The target was LldR, a DNA-binding transcriptional repressor from Hyphomicrobiales, possibly represented here by a single domain. Its site was a mostly helical surface with hydrophobic patches bordered by polar and charged residues. All structures and changes in binding were computed, and none was measured.

Target sequence: MLIEGEMAYLAAERWAPDDMARLETALANMSREEDELGTVDEDLAFRAAIVAASHNKMGIAVYASKMPSIRIGMNMQRGVYKLLPKSRKPQGLKEHRAILDLIRDRKAAEVRDAIYNHISYFHSDLRRYG

Starting minibinder, 72 residues: LLEEIKRIMKNEEPSPEVMERLEKLFLELEETAPEDAKRIFARIMYFISRYDPEAVNFGPGAPPLPPEEDNN

Co-folded model of the target and the binder:
């Protein structure tokens, strides 16, 4: 079970105005540079802001313990992203905005499902390499 | 570099230390042999996913694995 989806569910239910302000700021930081995805640190800040908005201390702590591993994967992924043809580049900011909008609109199950489906698709693809 | 990455994945278990070593080697491979980097990326992702599936959770806007190689 992936903690990020569960924390996003709770964030949609629990966010307070300060949480939403941090989320909007994190998203804006990602979009002010030439890189449409933002840096790894900026992306992680957005994801950490979601987890913080859950106000679930255990979930926040568990996610923090996973952060070093997530960063390693993202660093490698961003390198490969630079090697892809421009037509294959992700639409990352649109997807980040969609997640934030679901949280803002308090659509807890929908945002959890969106995160879960993204990850499940990726993991099913990975099985071909095992 | 590619052969060293393969040896690590074959002979060692995923751990934070091993993943840090793979990261450094892979980033260097991206610089020196980008086609090799593209070919081995998915295998590296599978390897680190055995330690922590969340390590391949690249966030809501991240691309999937490189889609089927362009068929050029």
């Amino acid at each position: 079970m992936l903690i990020e989806g569960e924390m996003a569910y709770l964030a949609a239910e629990r966010w307070a105005p300060d949480d939403m302000a941090r989320l909007e700021t994190a998203l804006a930081n990602m979009s002010r540079e030439e890189d449409e995805l933002g840096t790894v640190d900026e992306d992680l800040a957005f994801r950490a802001a979601i987890v913080a908005a859950s106000h679930n201390k255990m979930g926040i702590a568990v996610y923090a313990s996973k952060m070093p591993s997530i960063r390693i994967g993202m660093n490698m992924q961003r390198g490969v992203y630079k090697l892809l043809p421009k037509s294959r580049k992700p639409q990352g900011l649109k997807e980040h905005r969609a997640i934030l909008d679901l949280i803002r609109d308090r659509k807890a199950a929908e945002v959890r499902d969106a995160i879960y489906n993204h990850i499940s698709y990726f993991h099913s693809d990975l099985r071909r390499y095992g | 570099l590619l052969e060293e990455i393969k040896r690590i994945m074959k002979n060692e278990e995923p751990s934070p230390e091993v993943m840090e070593r793979l990261e450094k080697l892979f980033l260097e491979l991206e610089e020196t042999a980008p086609e090799d980097a593209k070919r081995i990326f998915a295998r590296i992702m599978y390897f680190i996913s055995r330690y922590d599936p969340e390590a391949v959770n690249f966030g809501p806007g991240a691309p999937p694995l490189p889609p089927e190689e362009d068929n050029n």

In the starting model, binder helices 2 and 3 lay against target Ile72, Met76, Val80 and Leu83, with helix 3 also reaching target Leu126 and Tyr129. The following loop ran past target Lys66, Glu4 and Phe122. Each design was made from, and compared with, the best sequence so far, called the parent sequence.

The replacement A42M increased predicted affinity. Binder Ala42, on helix 3, had touched only target Tyr129, whereas methionine also reached Phe122 and Leu126, both of which binder Leu65 gave up. The longer, flexible side chain probably filled this hydrophobic patch better. A42M was carried forward.

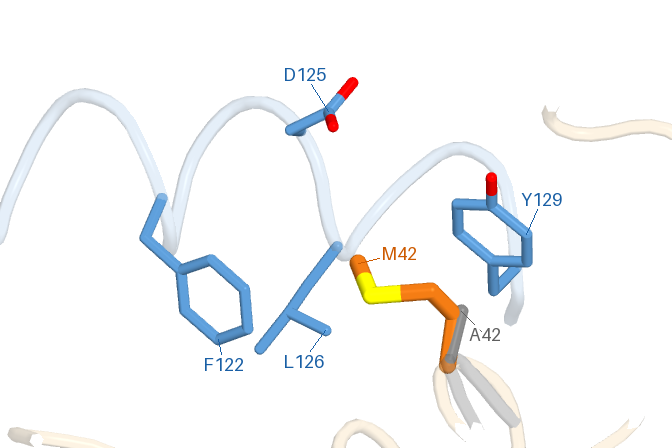
A42M beside target Phe122, Asp125, Leu126 and Tyr129, with the old side chain gray, the new one orange and target residues blue. The close-ups each come from a single predicted structure, whose polar contacts are dashed; the text goes by what most predictions agree on, which may be fewer bonds.

With F58W, predicted binding was weaker. In the binder loop, Phe58 had rested against target Gly73, Met74, Gln77 and Phe122. Tryptophan exchanged Gly73 and Met74 for target Tyr81, suggesting that the larger ring could not settle into the same space. Phe58 was retained.

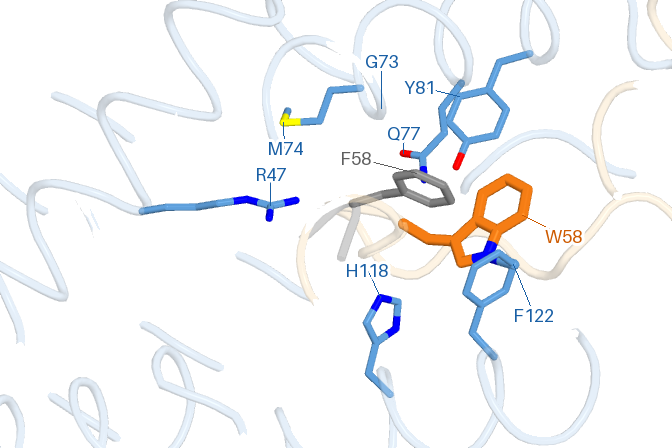
F58W with target Gly73, Met74, Gln77, Tyr81 and Phe122.

F41V made the modelled interaction much weaker. Binder Phe41 had extended from helix 3 onto target Met76, Gln77 and Val80, and the variant could not be placed reliably on the target. A short, branched valine probably could not cover the surface that the ring had buried. The parent sequence stood.

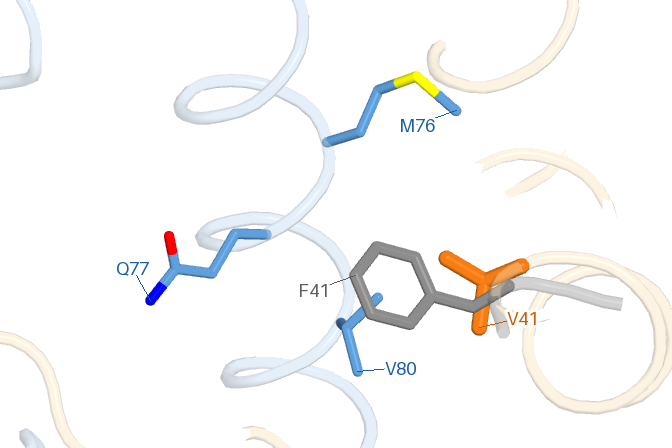
F41V with target Met76, Gln77 and Val80.

For F26L+P34A+A62P, predicted affinity decreased sharply. Binder Phe26 had covered target Met76 and Val80, binder Pro34 had touched target Leu83, and the backbone of binder Ala62 had hydrogen-bonded to target His118. The design gave no dependable binding geometry and was dropped. Reduced helical packing or a proline constraining the loop could have been responsible, but the effects were not separated.

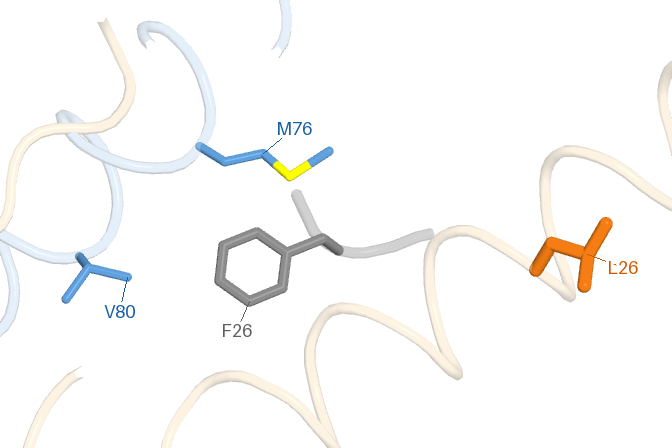
F26L overlaid on the parent pose, with target Met76 and Val80.

N71F left predicted binding about the same. Binder Asn71, on helix 4, had made no persistent target contact, and phenylalanine reached target Val80. This added hydrophobic contact brought no clear benefit, for reasons the contacts did not reveal, and it was not kept.

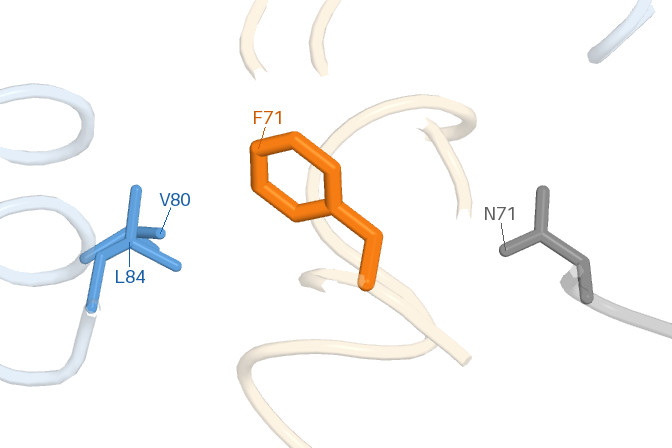
N71F with target Val80 and Leu84, the parent binder overlaid on the variant's pose.

Predicted binding was far weaker with M19S. On helix 2, binder Met19 had lain against target Ser69 and Ile72, and with serine the binder's placement became uncertain. A small polar side chain was presumably a poor partner for the hydrophobic Ile72, and Met19 stayed.

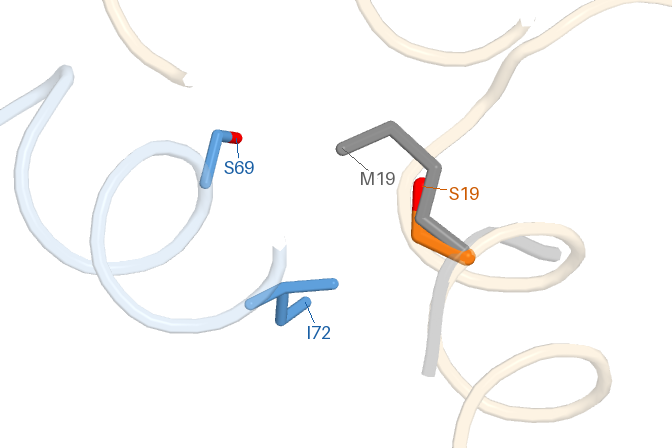
M19S overlaid on the parent pose, with target Ser69 and Ile72.

S49F decreased predicted affinity. Binder Ser49, on helix 3, had only grazed target Leu126, while phenylalanine packed against both His123 and Leu126. However, binder Ile48 left target Met76, and binder Glu54 lost its hydrogen bond to the backbone of target Glu4. The extra bulk may have displaced neighboring parts of the interface, and the design was set aside.

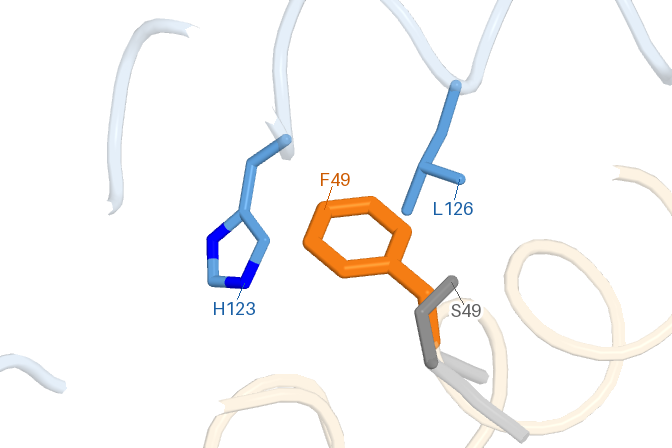
S49F with target His123 and Leu126.

The modelled interaction got weaker with M45F+P63W+E68H. On binder helix 3, Phe45 kept methionine's contact with target Met76 but traded Phe122 for Gln77 and Val80. Binder position 63 moved from target Pro90 to Phe122, and position 68 exchanged a salt bridge with target Arg88 for a hydrogen bond to Arg128. Binder Phe41 lost target Met76 and Gln77, hinting at competition between neighboring rings, although no replacement was tested alone. None was kept.

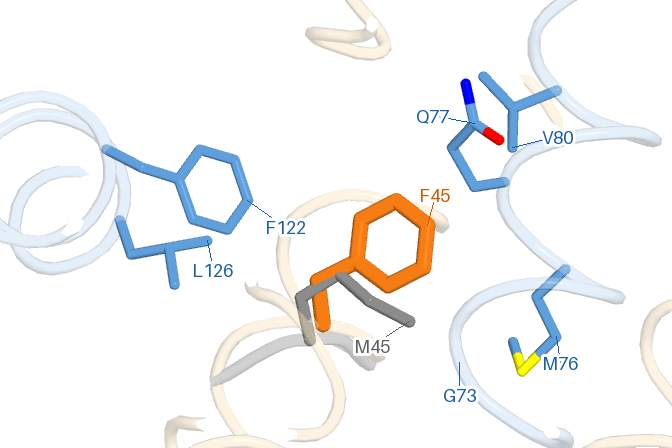
M45F with target Met76, Gln77, Val80 and Phe122.

After E68D, predicted affinity was essentially unchanged. Binder Glu68, on helix 4, had formed a salt bridge with target Arg88, whereas the shorter aspartate found no lasting partner. That bridge apparently contributed little, and the parent sequence remained in place.

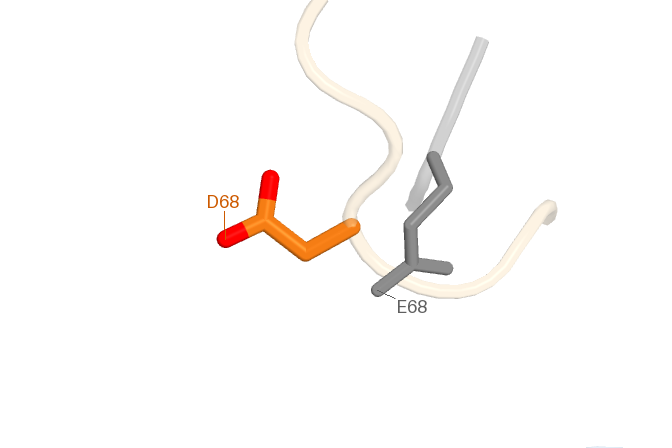
E68D, the parent binder overlaid on the variant's pose, with no target residue near enough to draw.

D52Y weakened predicted binding greatly. Asp52, in the binder loop, had formed a salt bridge with target Lys66, and the tyrosine variant yielded no trustworthy complex. This charge pair seemed to matter more than the one at binder position 68, though the bulk of tyrosine could also have interfered. Aspartate was retained.

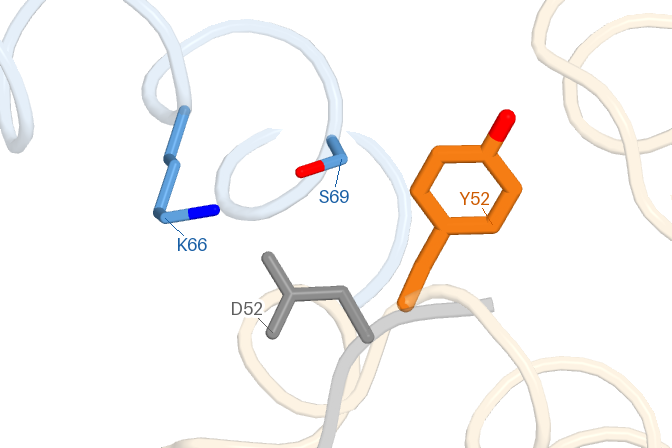
D52Y with target Lys66 and Ser69.

With M42L, predicted affinity decreased. Binder Met42 had spanned target Phe122, Leu126 and Tyr129, but leucine touched only Tyr129, as alanine had. Hydrophobicity alone therefore seemed insufficient here, with the reach of an unbranched chain the likely advantage. Methionine stayed.

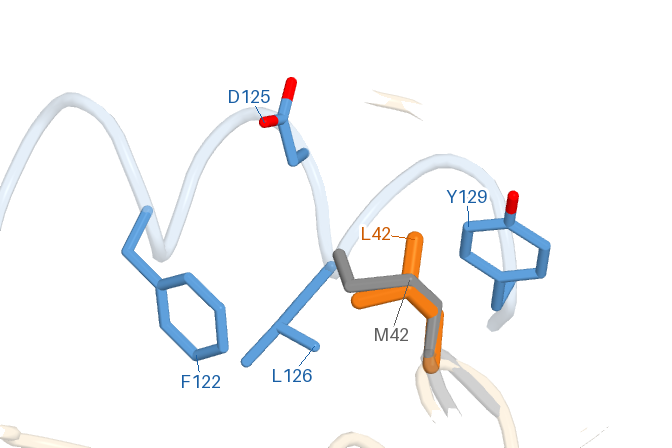
M42L with target Phe122, Asp125, Leu126 and Tyr129.

M19T+F41T+P63Q gave a much weaker modelled interaction and was discarded. In the parent sequence, Met19 had contacted target Ser69 and Ile72, Phe41 had covered target Met76, Gln77 and Val80, and Pro63 had met target Pro90. With polar residues at all these positions, no reliable arrangement emerged. This agreed with M19S and F41V, although each replacement's share was unknown.

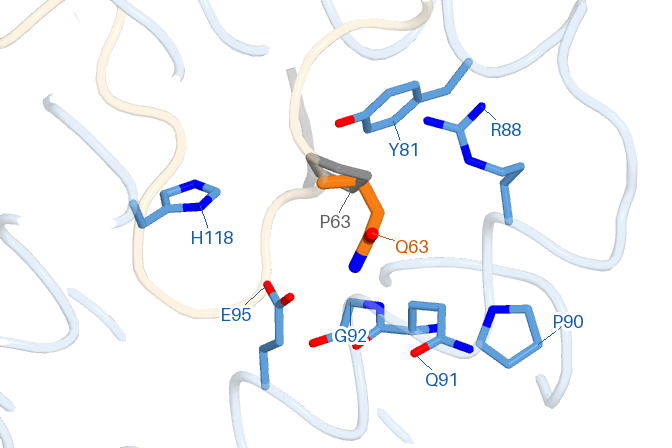
P63Q with target Tyr81, Arg88, Pro90, Glu95 and His118.

P16L+E30I+D70K gave stronger predicted binding. On binder helix 2, Pro16 had lacked a regular partner, while leucine packed against target Pro68 and Ser69. Binder Ile30 kept glutamate's contact with target Gly79 and added Leu83. Binder position 70 made no sustained contact before or after. Extra nonpolar packing at both ends of helix 2 was a plausible cause, but no single replacement could be credited. All three entered the parent sequence.

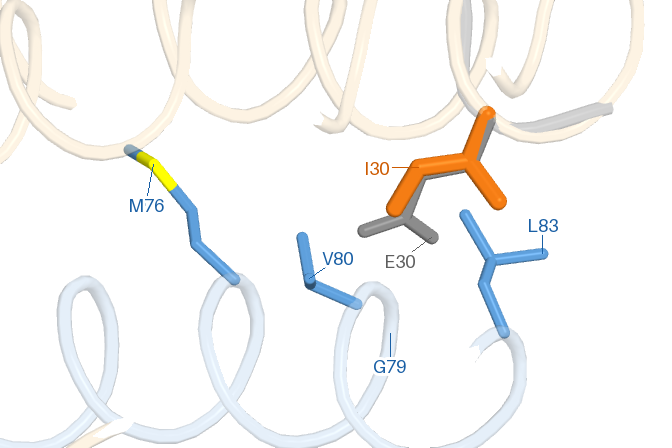
E30I with target Met76, Gly79, Val80 and Leu83.

Predicted affinity fell steeply with E23Y+I30W+F58N. Binder Tyr23 lost glutamate's hydrogen bond to target Asn75 and its packing against Ile72, while binder Trp30 touched target Val80 in place of Gly79. In the loop, binder Asn58 hydrogen-bonded to target Gln77 but lacked phenylalanine's contacts with Gly73 and Phe122. The new polar bond may have been a poor exchange for aromatic packing, though the helix 2 changes could equally have contributed. The design was dropped.

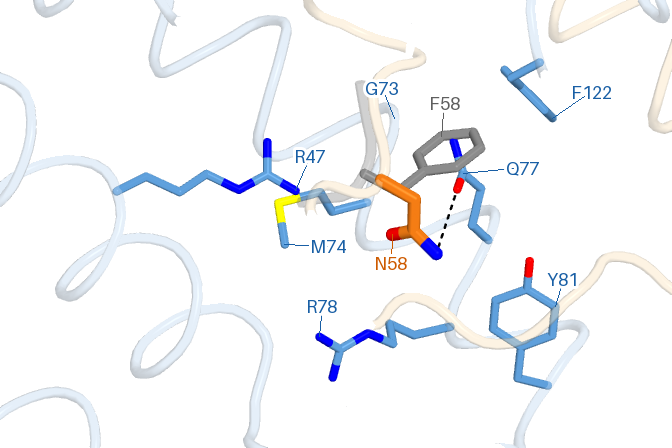
F58N with target Gly73, Met74, Gln77 and Phe122.

F41V, made this time in the updated parent sequence, weakened the modelled interaction. Where binder Phe41 had covered target Met76, Gln77 and Val80, valine merely brushed Val80, and binder Met42 also lost target Phe122. The penalty was smaller than before, perhaps because the added helix 2 packing helped hold the binder in place. Phenylalanine was again retained.

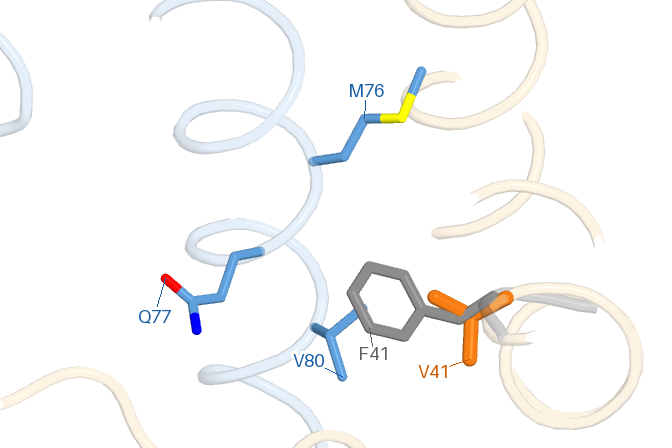
F41V with target Met76, Gln77 and Val80.

With E20F+E23A+L65Y, predicted binding was much weaker. Binder position 20 only skimmed target Ile72 as either residue. Binder Ala23 kept target Met76 but lost Ile72 and the hydrogen bond to Asn75, and binder Tyr65 did not maintain leucine's packing against target Val80 and Leu84. The new rings thus seemed to offer little in return for the lost contacts, though the cause was not isolated. The parent sequence was unchanged.

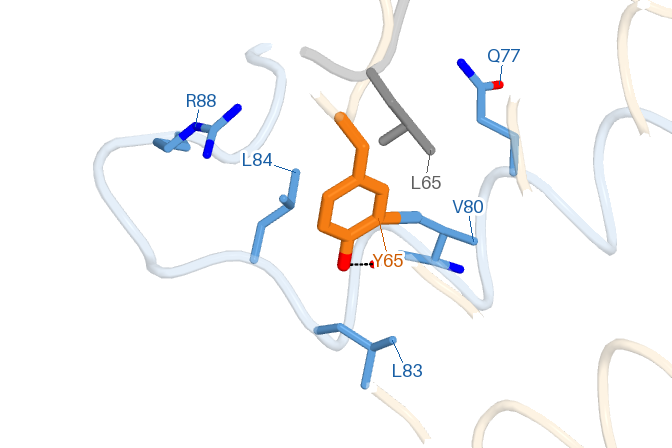
L65Y with target Gln77, Val80, Leu83, Leu84 and Arg88.

E69I increased predicted affinity and was kept. Binder Glu69, on helix 4, had no stable target contact, whereas isoleucine packed against target Val80, which binder Leu65 released. Binder Met42 also gained target Asp125 and Leu126, and binder Asn57 regained a hydrogen bond to target Arg47. Since N71F had reached Val80 without benefit, the gain may have depended on these wider adjustments as well as on the hydrophobic match.

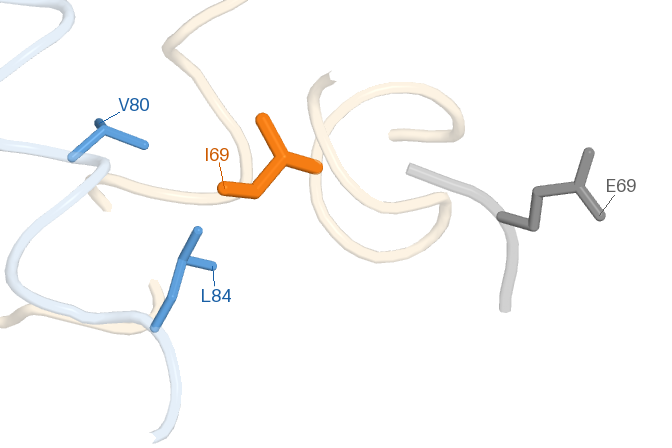
E69I with target Val80 and Leu84, the parent binder overlaid on the variant's pose.

The best design overall carried P16L+E30I+A42M+E69I+D70K. Its predicted binding was much stronger than that of the starting sequence, and its interface was modelled with confidence.

Final sequence: LLEEIKRIMKNEEPSLEVMERLEKLFLELIETAPEDAKRIFMRIMYFISRYDPEAVNFGPGAPPLPPEIKNN

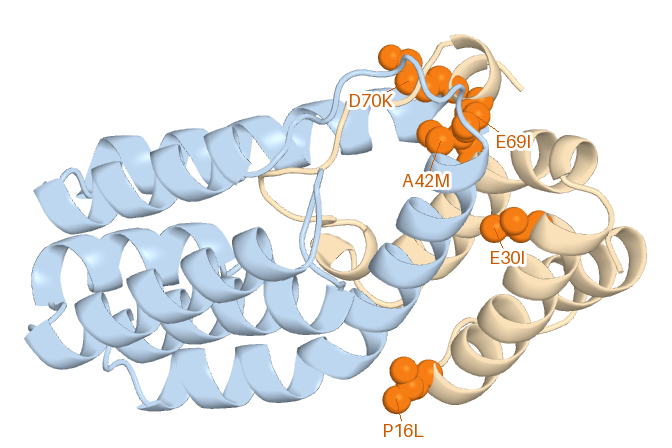
The whole final complex, with the target pale blue, the binder pale orange and side chains that differ from the start as orange spheres.

Taken together, the predictions favored hydrophobic cover along the target helix from Pro68 to Leu83. Single replacements supported a large aromatic residue at binder position 41 and a long nonpolar one at 19. Binder Leu16, Phe26 and Ile30 extended this surface, and Glu23 hydrogen-bonded to target Asn75, although the evidence for these came only from combined replacements. Isoleucine was preferred to glutamate at binder position 69, beside target Val80. Against target Phe122, Leu126 and Tyr129, binder position 42 did best with a long, flexible methionine. In the binder loop, the models favored the acidic Asp52 opposite target Lys66, and a phenylalanine-sized ring at position 58 between target Gly73 and Phe122.

The predictions disfavored shortening the binder side chains at 19, 41 or 42, exchanging the charge at 52 for an aromatic ring, and adding bulk at 49 or 58. A new hydrophobic contact was not enough in itself, and the favored side chains appeared to be those that reached nearby nonpolar surface while leaving the central anchors seated.